Researcher: The target is bacterial peptide deformylase, which removes the formyl group from newly made proteins. The site spans several loops, short stretches of strand and the helices around them.

Its sequence is: MILKVPKEAESPMLYKPSRELSLEEIKSAKIKKFTVDLIETMYAKNGVGIASVQVANPIALCIIARDFTPEKKTDMVLINPKFEKVSVLRDWDEEGCLSVPKIYGKVRRYKKIKVSALDENGEKLEFVAKEFFARICQHEIDHLNGILFNSKAKNLHSLDAQAMIERQSKLEDKK

The starting design, a 68-residue minibinder, is: MEEYLKNLRELLDISERKLKFMAEEPKSEKIKAIAKELRELLDAENPDIKDVLKTAEEMLESFGFMRE

What are the comparisons based on?

Modeller: Each outcome comes from comparing predicted interfaces, so structures and effects alike are computed, not measured.

Researcher: What does M66I do, in the binder's C-terminal loop?

Modeller: Predicted binding is about the same. Methionine only grazes target G96 and Y104, while isoleucine rests against target F132 and makes a backbone hydrogen bond with G96. Those contacts bring no net benefit, so the start remains the current lead.

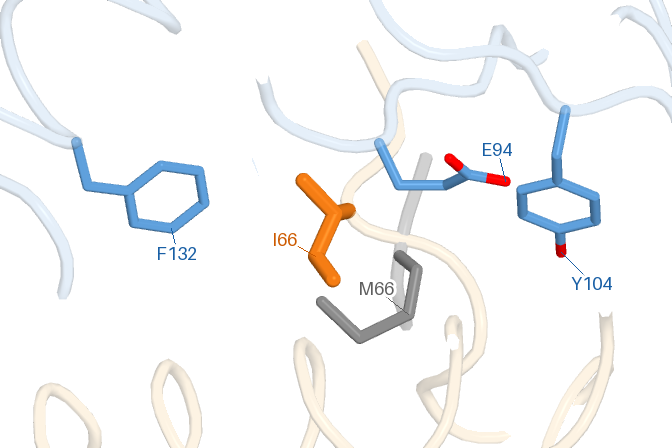
M66I near target E94, Y104 and F132, with the old side chain gray, the new one orange and target residues blue. The close-ups each come from a single predicted structure, whose polar contacts are dashed; the description keeps to bonds found in a majority of the models.

Researcher: And L11N, in the binder's first helix?

Modeller: This candidate is predicted to bind more tightly and becomes the current lead. Asparagine keeps leucine's contacts with target Y104 and L159, reaches E94 and hydrogen-bonds to H157. A small amide probably suits this partly polar patch better than a hydrocarbon.

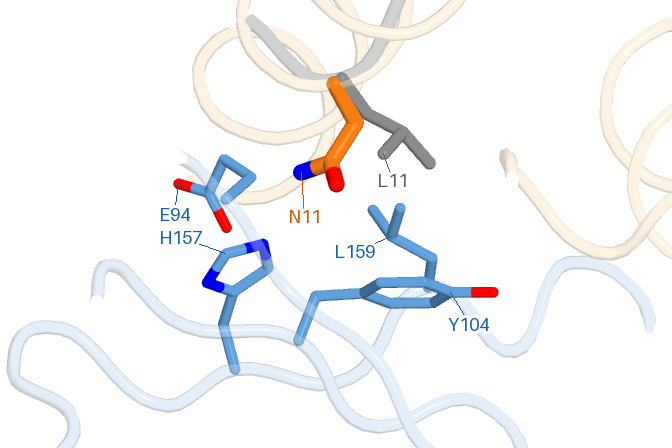
L11N with target E94, Y104, H157 and L159.

Researcher: What about N7T, one turn earlier?

Modeller: The modelled interaction gets much weaker. Asparagine hydrogen-bonds to target N155 and lies against H157. Threonine may be too short to do likewise, but the candidate has no reliable predicted placement, so its contacts are unknown.

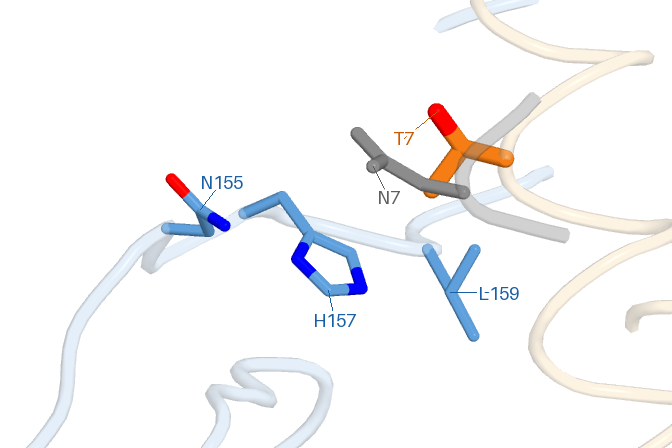
N7T with target N155, H157 and L159.

Researcher: How does E57H fare, in the binder's third helix?

Modeller: It leaves predicted binding essentially unchanged and is not kept. Glutamate hydrogen-bonds to the backbone of target Q162, whereas histidine merely brushes A161 and Q162. Elsewhere, binder E68 gains contacts while binder R17 loses its salt bridge to target D93, so gains and losses may cancel.

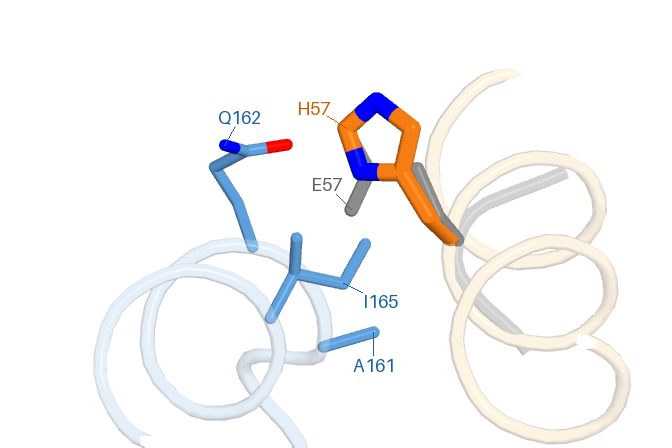
E57H with target A161, Q162 and I165.

Researcher: And N7Y, back in the first helix?

Modeller: It is predicted to diminish binding sharply. No trustworthy arrangement emerges to show what replaces asparagine's contacts with target N155 and H157. Since both threonine and tyrosine do poorly, the position seems to need asparagine's particular size and polarity.

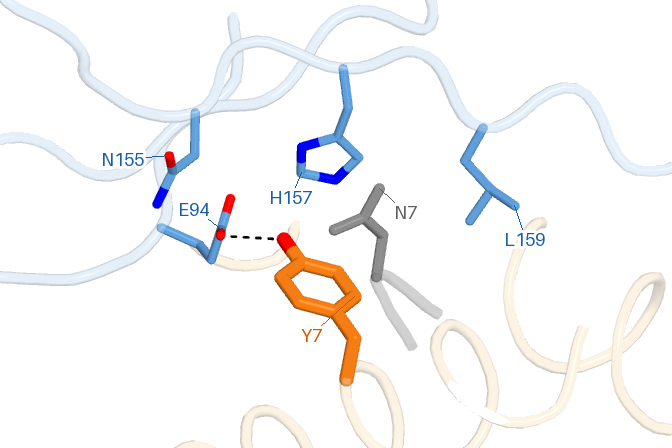
N7Y with target E94, N155, H157 and L159.

Researcher: What happens with F21P+G64L, in the first helix and the C-terminal loop?

Modeller: The pair is predicted to bind far more weakly. In the current lead, binder F21 sits against target F68 and F132 and its backbone bonds to K72, while binder G64 makes a backbone hydrogen bond to target Y104. The candidate cannot be placed with confidence. Proline may disrupt the helix and leucine may restrict the loop, but neither can be blamed individually.

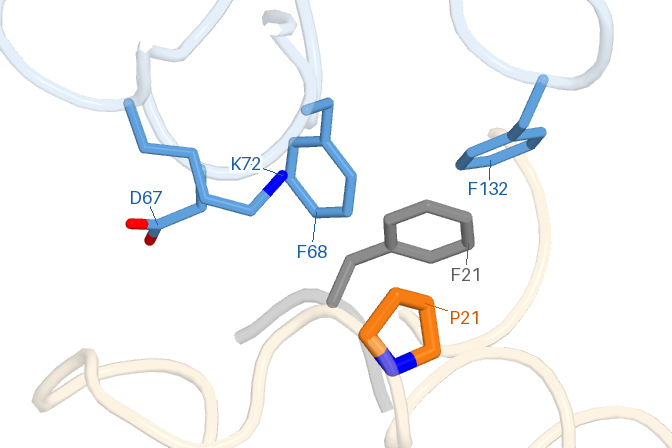
F21P with target D67, F68, K72 and F132.

Researcher: And M66F+E68M, both in the binder's tail?

Modeller: The modelled interaction gets much stronger, making this the current lead. Where methionine 66 skims target V48, phenylalanine settles against V48 and F68. At binder position 68, methionine retains glutamate's packing with target V48, E95, I136 and H139, and adds a backbone hydrogen bond with L98. It also removes a negative charge beside target E95. Less repulsion and better hydrophobic packing are both plausible, and this candidate cannot separate them.

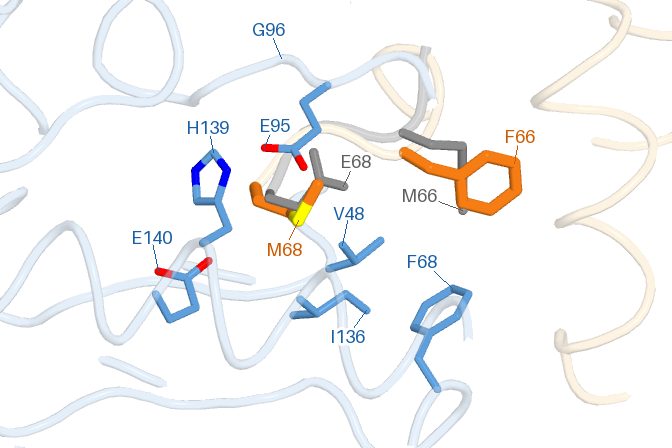
M66F+E68M with target V48, F68, E95, G96, I136, H139 and E140.

Researcher: What about R67P, between those two?

Modeller: Modelled binding holds steady, and arginine stays. Proline gives up the hydrogen bond to the backbone of target K45 and the contact with G96, but preserves the backbone bond with V48 and packing against L98. The main chain seems to matter more than the charge here.

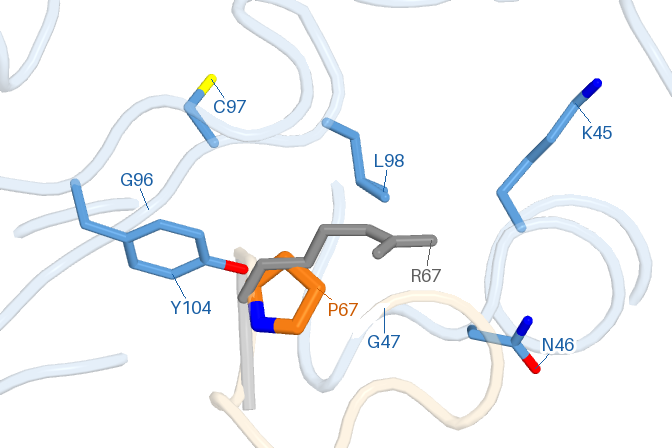
R67P with target K45, N46, G47, G96, C97, L98 and Y104.

Researcher: What does N11V do in the first helix?

Modeller: It is predicted to bind much more weakly. Valine still touches target E94 and L159 but cannot hydrogen-bond to H157, and farther along, binder F21 loses its contacts with target F68 and K72. Leucine also lacks the histidine bond, which suggests that this bond is asparagine's advantage.

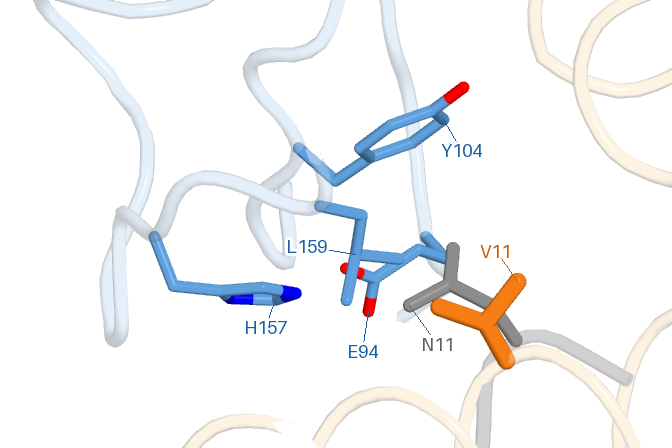
N11V with target E94, Y104, H157 and L159.

Researcher: And E25N, in the loop after that helix?

Modeller: This mutation is predicted to boost binding and joins the current lead. Glutamate has no lasting contact, whereas asparagine hydrogen-bonds to target D67. Binder M22 and A23 also engage that aspartate, although some hydrophobic contacts elsewhere disappear. A neutral amide probably lets the loop approach an acidic residue more easily.

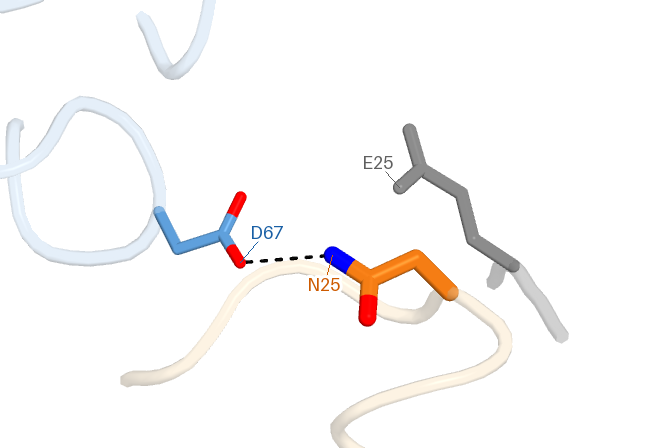
E25N with target D67.

Researcher: How about K18R, in the first helix?

Modeller: There is little change in predicted binding, so lysine stays. Both residues hydrogen-bond to the backbone of target E94 and lean on F132. Arginine adds a salt bridge with target D93 but also approaches the positive R135, which may offset it.

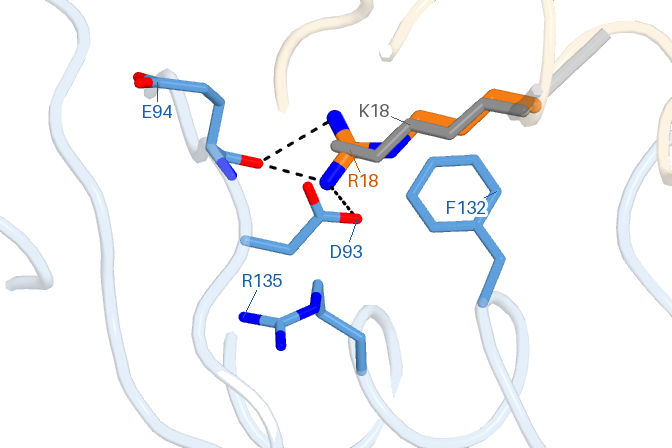
K18R with target D93, E94, F132 and R135.

Researcher: What does Y4I do, near the binder's N-terminus?

Modeller: The modelled interaction gets far weaker. Tyrosine lies across target L159, A161 and M164 and hydrogen-bonds to the L159 backbone. Isoleucine reaches only M164, and binder M1 loses its own contact with that residue. The smaller, branched side chain apparently cannot cover this surface.

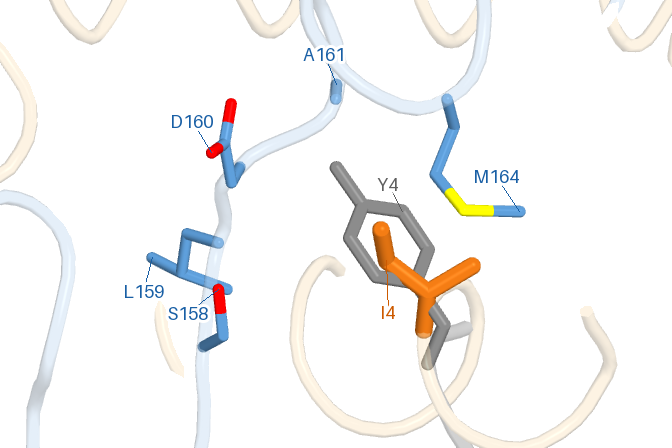
Y4I with target S158, L159, D160, A161 and M164.

Researcher: And Y4F at the same position?

Modeller: It is predicted to bind about as tightly as the current lead, which keeps tyrosine. Phenylalanine lacks the hydrogen bond but covers target L159, D160, A161 and M164. Set beside isoleucine, this suggests that the aromatic ring matters and the hydroxyl is dispensable.

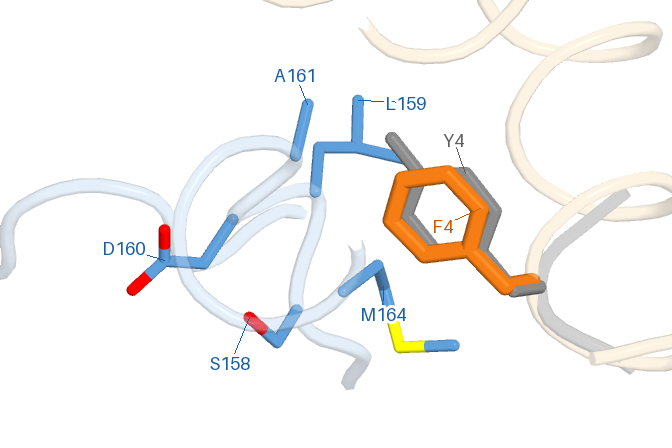
Y4F with target S158, L159, D160, A161 and M164.

Researcher: What about A23D+F66M, in the loop after the first helix and in the tail?

Modeller: Predicted binding stays about level, and neither mutation is kept. Aspartate loses alanine's contacts with target D67 and K72, while binder K18 gains a salt bridge to target D93. Methionine touches target V48, F68 and F132 just as phenylalanine does. This hints that E68M matters more in the earlier pair, though the accompanying A23D prevents a clean conclusion.

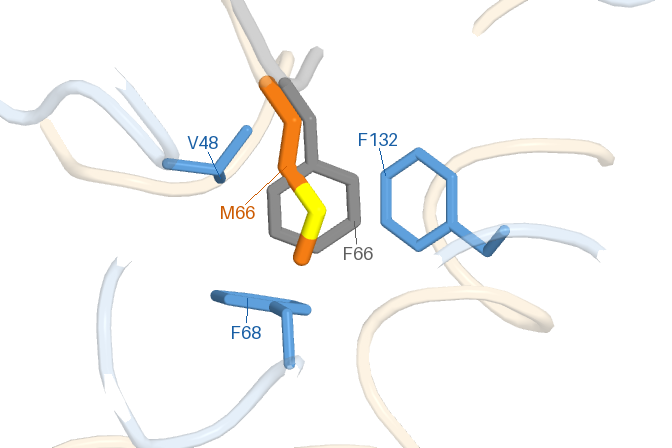
F66M with target V48, F68 and F132.

Researcher: And F63G, just after the third helix?

Modeller: The modelled interaction gets stronger, and this candidate becomes the current lead. Phenylalanine rests on target N46, which glycine hardly reaches. Elsewhere, binder M68 gains contact with target G49, and binder N7 loses its hydrogen bond to target N155. These contacts do not clearly explain the gain, though glycine's flexibility might help the tail settle.

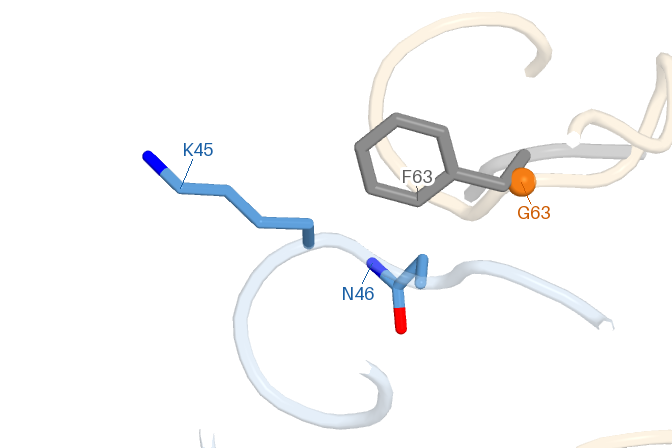
F63G with target K45 and N46.

Researcher: Which design comes out best overall?

Modeller: The one carrying L11N+E25N+F63G+M66F+E68M. It is predicted to bind far more tightly than the start, with a confidently modelled interface.

Its sequence is: MEEYLKNLRENLDISERKLKFMAENPKSEKIKAIAKELRELLDAENPDIKDVLKTAEEMLESGGFFRM

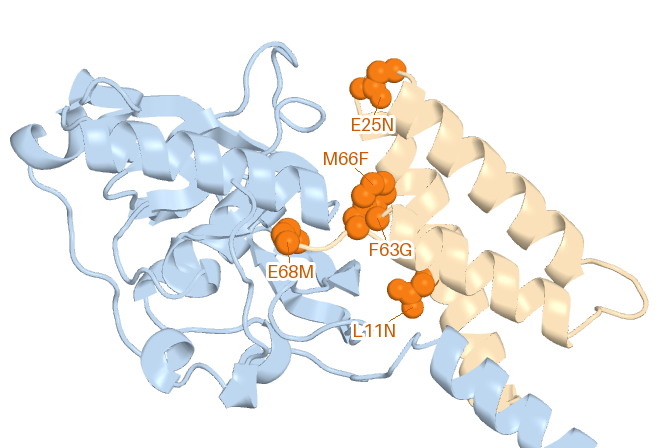
The whole final complex, with the target pale blue, the binder pale orange and side chains that differ from the start as orange spheres.

Researcher: So what does this target want from a binder?

Modeller: Along the first helix, the predictions favor an aromatic ring at binder position 4, covering target L159, A161 and M164, and asparagines at binder positions 7 and 11, beside target H157. In the following loop, they favor a neutral hydrogen-bonding side chain at position 25, facing target D67.

In the tail, they favor glycine at 63 and hydrophobic residues at 66 and 68, with the binder's backbone bonding to target V48 and G96. Binder positions 18, 57 and 67 tolerate the alternatives tried.

They disfavor isoleucine at 4, threonine or tyrosine at 7, leucine or valine at 11, and the combination F21P+G64L. Acidic side chains at 25 and, less certainly, 68 also look best avoided, probably because the target is itself acidic nearby.